Side-chain preferences of a minibinder against a plant superoxide dismutase

A tyrosine on a β-strand, with glycine-rich loops nearby, is the most distinctive residue of the surface considered here. It belongs to the Cu-Zn superoxide dismutase of a flowering plant (Magnoliopsida).

The target sequence is: MASPTLKAVAIISGDPNVKGSLLFIQYPNGATHVKGKIAGLSPGLHGFHVHAFGDTTNGCMSTGPHYNPWKKDHGAPTDEERHAGDLGNIYAGHDGVAEVSLKNSQIPLSGPNSIVGRAVVVHADPDDLGRGGHELSKATGNAGGRVGCGVIGLQSSV

The starting design, a helical minibinder of 64 residues, is: DNLSDKELEKKLIEYAALLENNSFKEFSKMISAKDMRIIIKIFQKFGDDPKYSKLMKLFRDLMQ

Computed backbone of the complex, before any changes:
């Protein structure tokens, strides 16, 4: 198999102590691996999503809703009913550092549904994966405010 | 639901056993919205507790 591997990056910033970087690697099978570290988070689970717009002109608020090209309800990454941008949670330990490593097939780096130019957002609260029974569970996972975000841009090949 | 710390610990052990014996997809079909809210509270109470670090890894894998 001889297919190019696409790569993208996002630098995470937002709340004063939230900082990180993420690498996106798309494999020939169509899955995208997201890996990196985000520091400055409160300990615990944090909702983690691709949002529609790589627009940080009003901090993370201008990034818009979860990336949802197929107009579905919010869910877990493993659900059939989910937003394309629904990446579940990341976990920060007592040191406030979340180590991110996940794969997902609905966040490609090329083609009509590419996430390049959109934003990745880390939230204040846990994503209940659409299952929490809250009025916001099927919309946002009740994940709360946006404590960090970054525009997803193509990585230099050199 | 308002569960005591002891009741949350019991639920942690019960859910962990289910996760060890079932796929995440099967587990997700077995639990209610109440169960999901309890799982989130388990993270609030026990997420960094070294006594339960192994069991909490199962829940992290579920929630990611």

All structures and effects on binding are computed rather than measured. Each mutant is built on, and compared with, the current lead, the best design up to that point. The first lead is the starting design, which cannot be placed reliably on the target.

The first mutant is S28D/M36Q, in binder helices 2 and 3, and its predicted binding worsens. Position 28 gains a negative charge, and a hydrophobic methionine becomes a polar amide. Neither design has a dependable pose, so contacts cannot explain the decline.

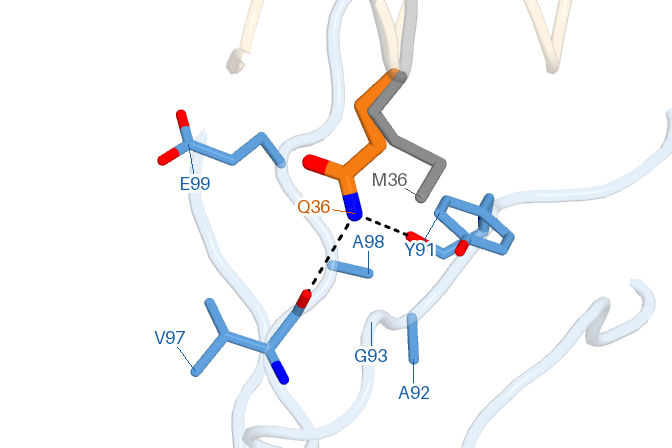
M36Q near target Tyr91, Ala92, Gly93, Val97, Ala98 and Glu99, with the old binder laid onto the new pose (old side chain gray, new orange, target residues blue). Here and below, any dashes link polar atoms that lie close in one sampled model; some don't hold up in repeat predictions, and the text doesn't count them.

It seems from the prediction that S28E/M36Y/D48S/R60L binds about as strongly as the current lead. The mutations redistribute charge and add an aromatic ring to helix 3, but the binder's placement remains uncertain and none is kept.

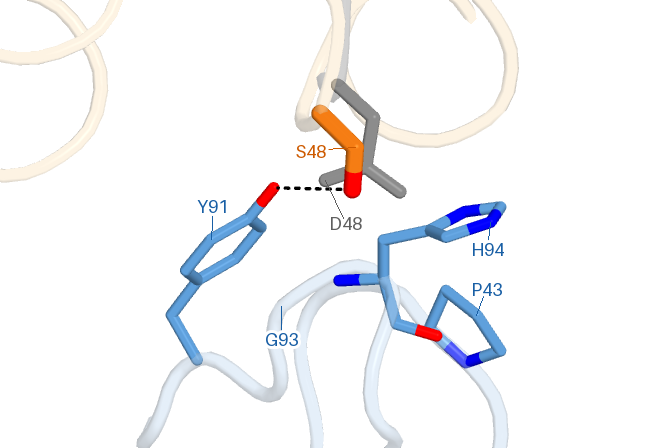
D48S with target Pro43, Tyr91, Gly93 and His94.

Following M36D/M63H, the binder is predicted to bind more weakly. Both methionines give way to more polar residues, which may remove useful hydrophobic surface, although there is no reliable complex in which to check this.

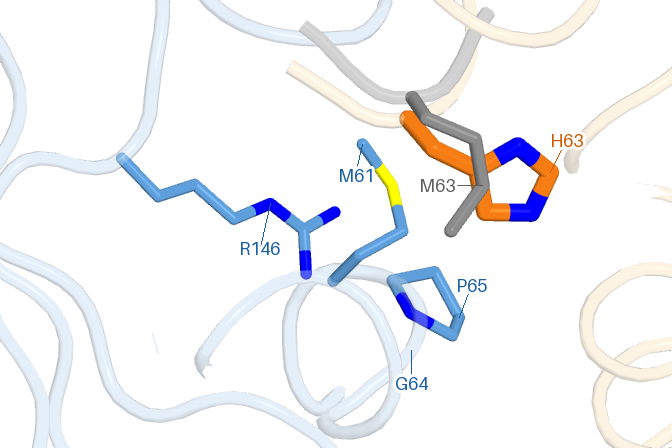
M63H with target Met61, Gly64, Pro65 and Arg146, the old binder laid onto the new pose.

If the binder undergoes F43Y/Q64T, its complex is expected to form less readily. A ring in helix 3 gains a hydroxyl and the terminal side chain shortens. With the pose still unresolved, the cause is unclear.

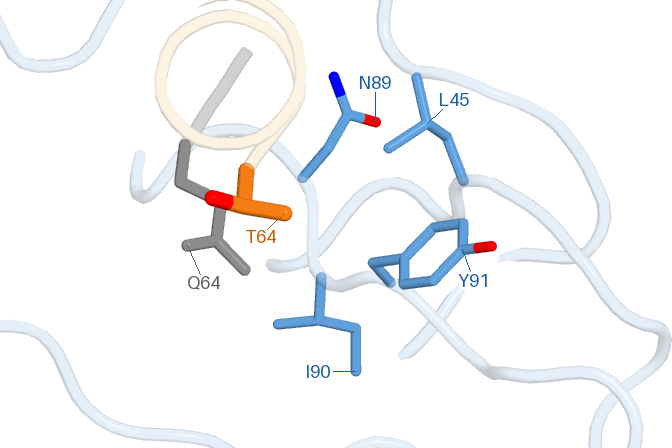
Q64T with target Leu45, Asn89, Ile90 and Tyr91.

For S28T/A33I/R37Q/F43Y, the computed consequence is poorer binding, again without a settled pose. This mutant shares F43Y with the previous one, which casts some suspicion on the added hydroxyl, but neither isolates it.

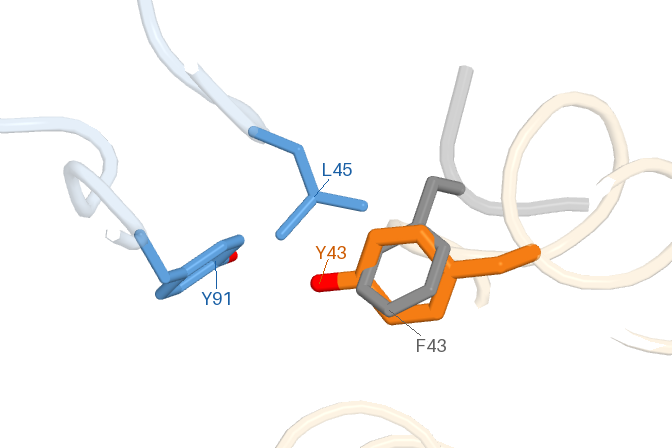
F43Y with target Leu45 and Tyr91.

The L62Y mutant appears, in the model, to bind far more strongly, and it becomes the current lead. Replacing leucine with tyrosine in helix 4 yields a well-defined complex, yet the new ring only grazes target Leu129 and Arg131. So light a contact hardly explains the gain. The larger, hydroxyl-bearing ring may instead steady the binder's helices in an arrangement that fits the site.

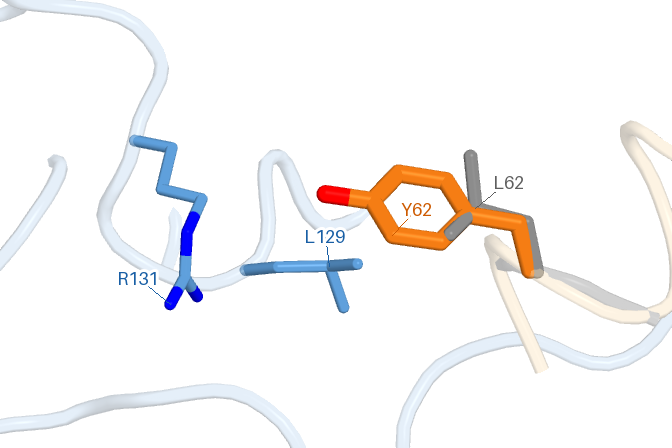
L62Y with target Leu129 and Arg131.

Following I40A/R60P/Y62E/M63R, predicted binding is far weaker and the defined pose is lost. In the lead, binder Ile40 rests on target Pro126 and Asp128, and binder Arg60 on target Tyr91. Binder Met63 lies against target Leu45 and Leu129 while its backbone hydrogen-bonds to target Asn89. Shortening the isoleucine, putting proline in a helix, replacing the tyrosine and bringing a charge to two leucines could each contribute.

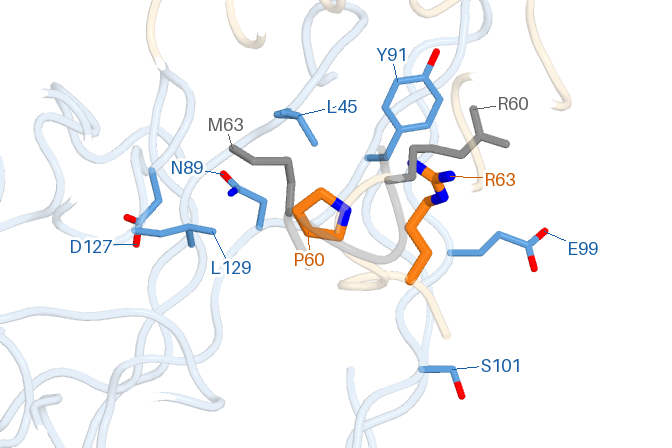
M63R and R60P, laid onto the lead's pose, with target Leu45, Asn89, Tyr91, Glu99, Ser101, Asp127 and Leu129.

With S32D/A33P/M36Y/Q44K, the complex is expected to form far less readily, and no reliable placement remains. In the lead, binder Ser32 and Ala33 skim the target loop around Arg131, binder Met36 lies on target Arg131 and Gly132, and binder Gln44 makes no lasting contact. A rigid tyrosine may follow that loop less well than flexible methionine, though the neighbouring mutations could matter as much.

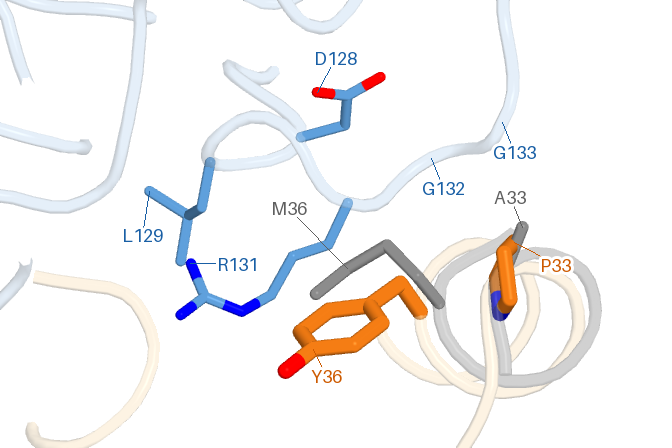
M36Y and A33P with target Asp128, Leu129, Arg131, Gly132 and Gly133.

The next mutant is A33E/Y62M, whose computed binding worsens greatly, leaving the pose undefined. The small binder Ala33 lightly touches target Arg131, Gly132 and Gly133, where glutamate may lack room. Methionine also returns position 62 to a nonaromatic side chain, as in the starting design. Either change might suffice.

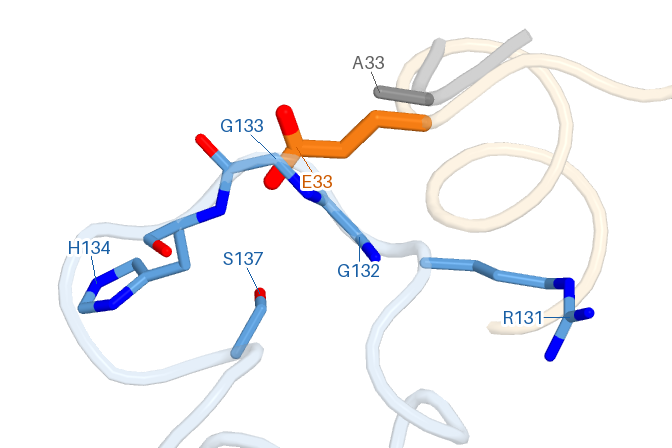
A33E, laid onto the lead's pose, with target Arg131, Gly132, Gly133, His134 and Ser137.

The prediction suggests that M36Y/G47L/L55E/Y62F binds less strongly than the current lead. Binder Tyr36 keeps target Arg131 but loses Gly132, Phe62 brushes only target Leu129, and Glu55 stays clear of the target. Binder Leu47 settles against target Pro43, Gly44 and Tyr91, and binder Phe43 also reaches Gly44. However, the binder loop at positions 47 and 48 loses hydrogen bonds to target Tyr91 and His94, and binder Ser28 leaves target Arg131. The added packing apparently fails to repay these losses.

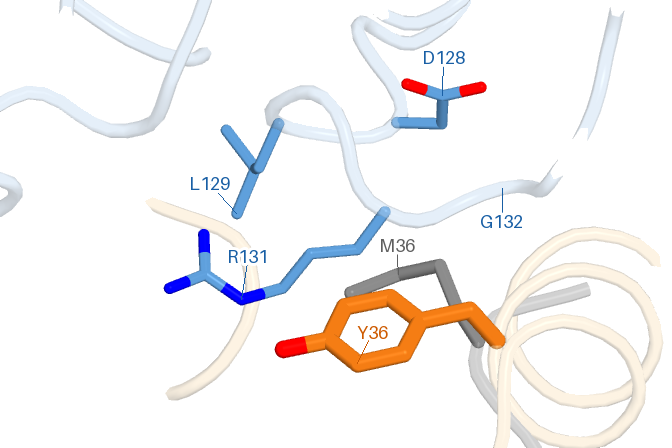
M36Y with target Asp128, Leu129, Arg131 and Gly132.

Following A17S/R60V, the binder is predicted to bind more strongly, and this mutant becomes the current lead. Valine sits against target Tyr91 as arginine does, while binder Ser17, in helix 1, has no persistent target contact. Binder Asp48 loses hydrogen bonds to target Tyr91 and His94, and binder Ser28 parts from target Arg131, so the contacts do not account for the improvement.

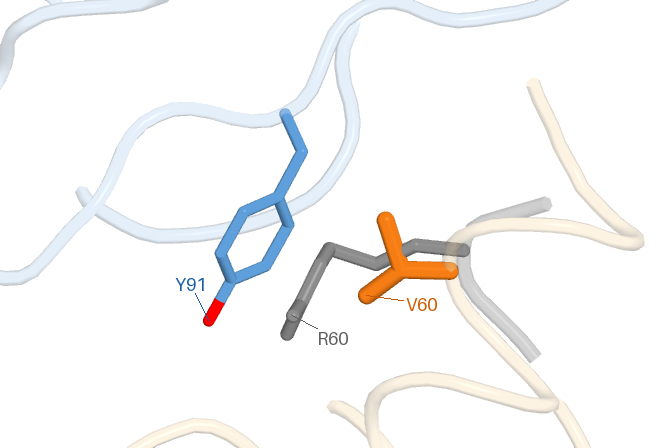
R60V with target Tyr91.

If the binder undergoes L55E/V60R, its complex is expected to form about as readily, and the lead is unchanged. Binder Glu55 does not engage the target, the restored arginine lies on target Tyr91, and binder Asp48 regains a hydrogen bond to that tyrosine. Valine and the aliphatic stem of arginine may offer the ring comparable surfaces.

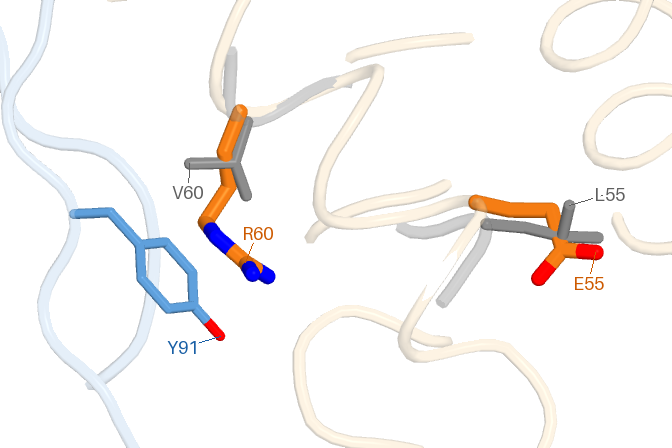
V60R and L55E with target Tyr91.

For Y62D alone, the modelled consequence is much poorer binding. The aspartate merely grazes target Thr78, and the binder shifts: its Phe24 meets target Leu129 and its Asp48 meets target Pro43. Meanwhile binder Phe43 leaves target Tyr91, and binder Met63 loses a backbone hydrogen bond to target Asn89. Position 62 thus seems to influence how the whole binder sits, a role that a short, charged side chain fills poorly.

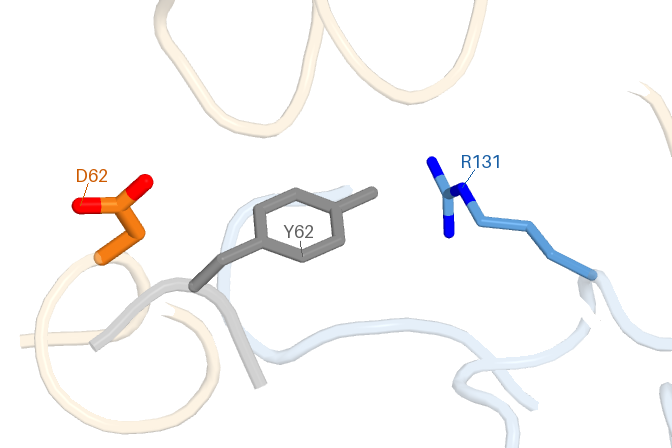
Y62D with target Arg131.

The F24V/Q44P/F59L/V60R mutant seems, by computation, to bind more strongly, and it becomes the current lead. Binder Pro44 makes a backbone hydrogen bond to target His94 that glutamine does not, presumably through its carbonyl, since proline has no amide hydrogen. Binder Val24 brushes target Thr78, Leu59 makes no stable contact, and Arg60 lies on target Tyr91.

Elsewhere, a backbone hydrogen bond to target Tyr91 passes from binder Gly47 to Asp48, binder Ala33 replaces Arg37 in packing against target Gly132, and binder Met36 reaches target Asp128. Proline may reshape the end of helix 3 favorably, but no single mutation can be credited.

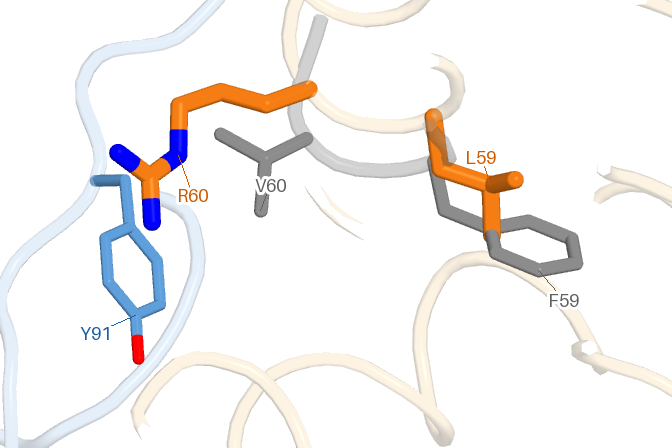
V60R and F59L with target Tyr91.

Following P44N/G47V, predicted binding is weaker. Binder Val47 gains packing against target Pro43 and Tyr91, but binder positions 44 and 48 each lose a hydrogen bond to target His94, and binder Ala33 withdraws from target Gly132. As in the mutant containing G47L, bulk in this loop accompanies lost hydrogen bonds, suggesting that glycine's conformational freedom is useful here.

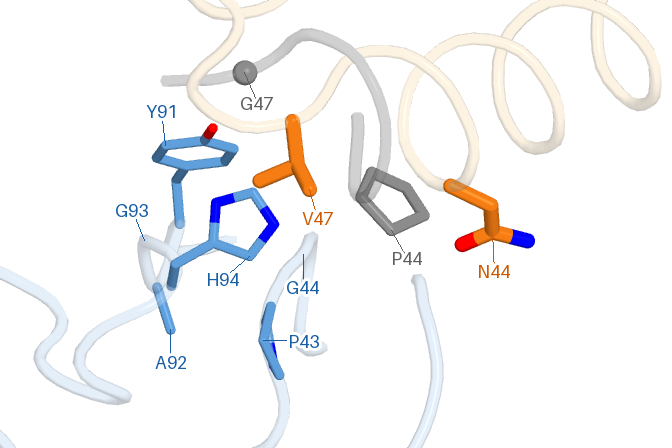
G47V and P44N with target Pro43, Gly44, Tyr91, Ala92, Gly93 and His94.

With R37S, the complex is expected to form about as readily as before, and the lead stands. Serine gives up the arginine's hydrogen bond to the backbone of target Gly132, and binder Met36 also loses that glycine, while binder Ser28 gains contact with target Arg131. The hydrogen bond therefore appears dispensable, or is offset by the new packing.

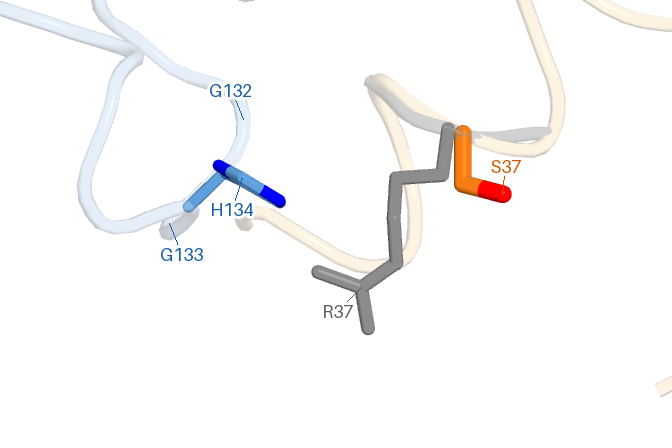
R37S with target Gly132, Gly133 and His134.

In the case of M36R/D48G/R60E/Q64M, computed binding worsens sharply and the pose becomes uncertain. In the lead, binder Asp48 hydrogen-bonds to target Tyr91 and His94 and lies against target Gly93, and glycine removes its side chain altogether. Arginine at binder position 36 may also be repelled by target Arg131. The glutamate facing target Tyr91 and the change to the loosely engaged binder Gln64 cannot be judged separately.

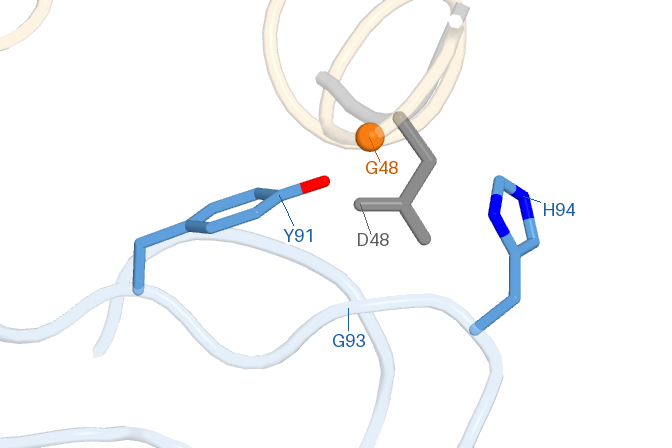
D48G, laid onto the lead's pose, with target Tyr91, Gly93 and His94.

It seems from the model that M36W/R60V binds far less strongly than the current lead, with no dependable pose. Valine at position 60 is tolerated in an earlier lead, so suspicion falls on tryptophan, although the background differs. Its broad indole may not fit where methionine lies along target Asp128, Arg131 and Gly132.

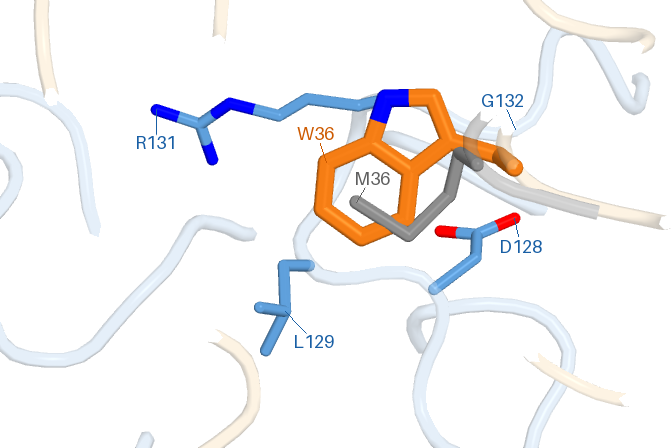
M36W with target Asp128, Leu129, Arg131 and Gly132.

The best design overall carries A17S/F24V/Q44P/F59L/L62Y. It has a confidently modelled interface and is predicted to bind far better than the start.

Its sequence is: DNLSDKELEKKLIEYASLLENNSVKEFSKMISAKDMRIIIKIFPKFGDDPKYSKLMKLLRDYMQ

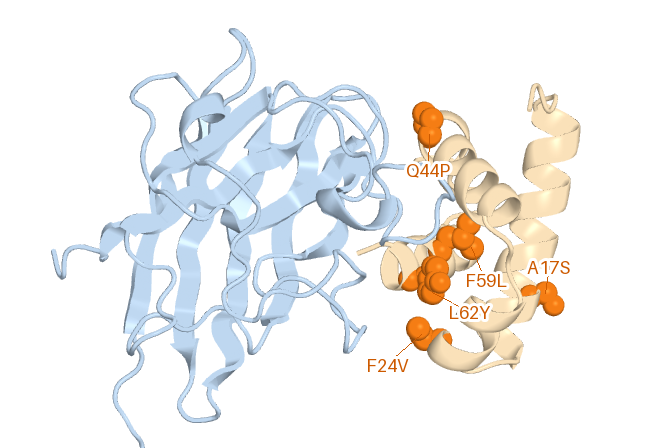
The whole final complex, with the target pale blue, the binder pale orange and side chains that differ from the start as orange spheres.

The predictions favor a binder that engages both the strand bearing target Tyr91 and the target loop from Pro126 to Gly132. Against Tyr91 they favor phenylalanine at binder position 43 and aliphatic surface, such as arginine's stem, at 60. Binder Pro44 and Asp48, with glycine retained at 47, supply hydrogen bonds around target Tyr91 and His94. Along the target loop, the preferred binder residues are a small Ala33, a flexible Met36 and a hydrophobic Ile40, while Arg37 can give way to serine. Binder Met63 covers target Leu45 and Leu129 and pairs its backbone with target Asn89. Tyrosine at binder position 62 has the clearest individual support, despite its slight contact.

The predictions disfavor leucine or aspartate in place of that tyrosine. Less certainly, because the mutations come in combinations, they also disfavor rings or charges at binder position 36, polar or charged residues at 63, bulk at 47, and proline within helix 4.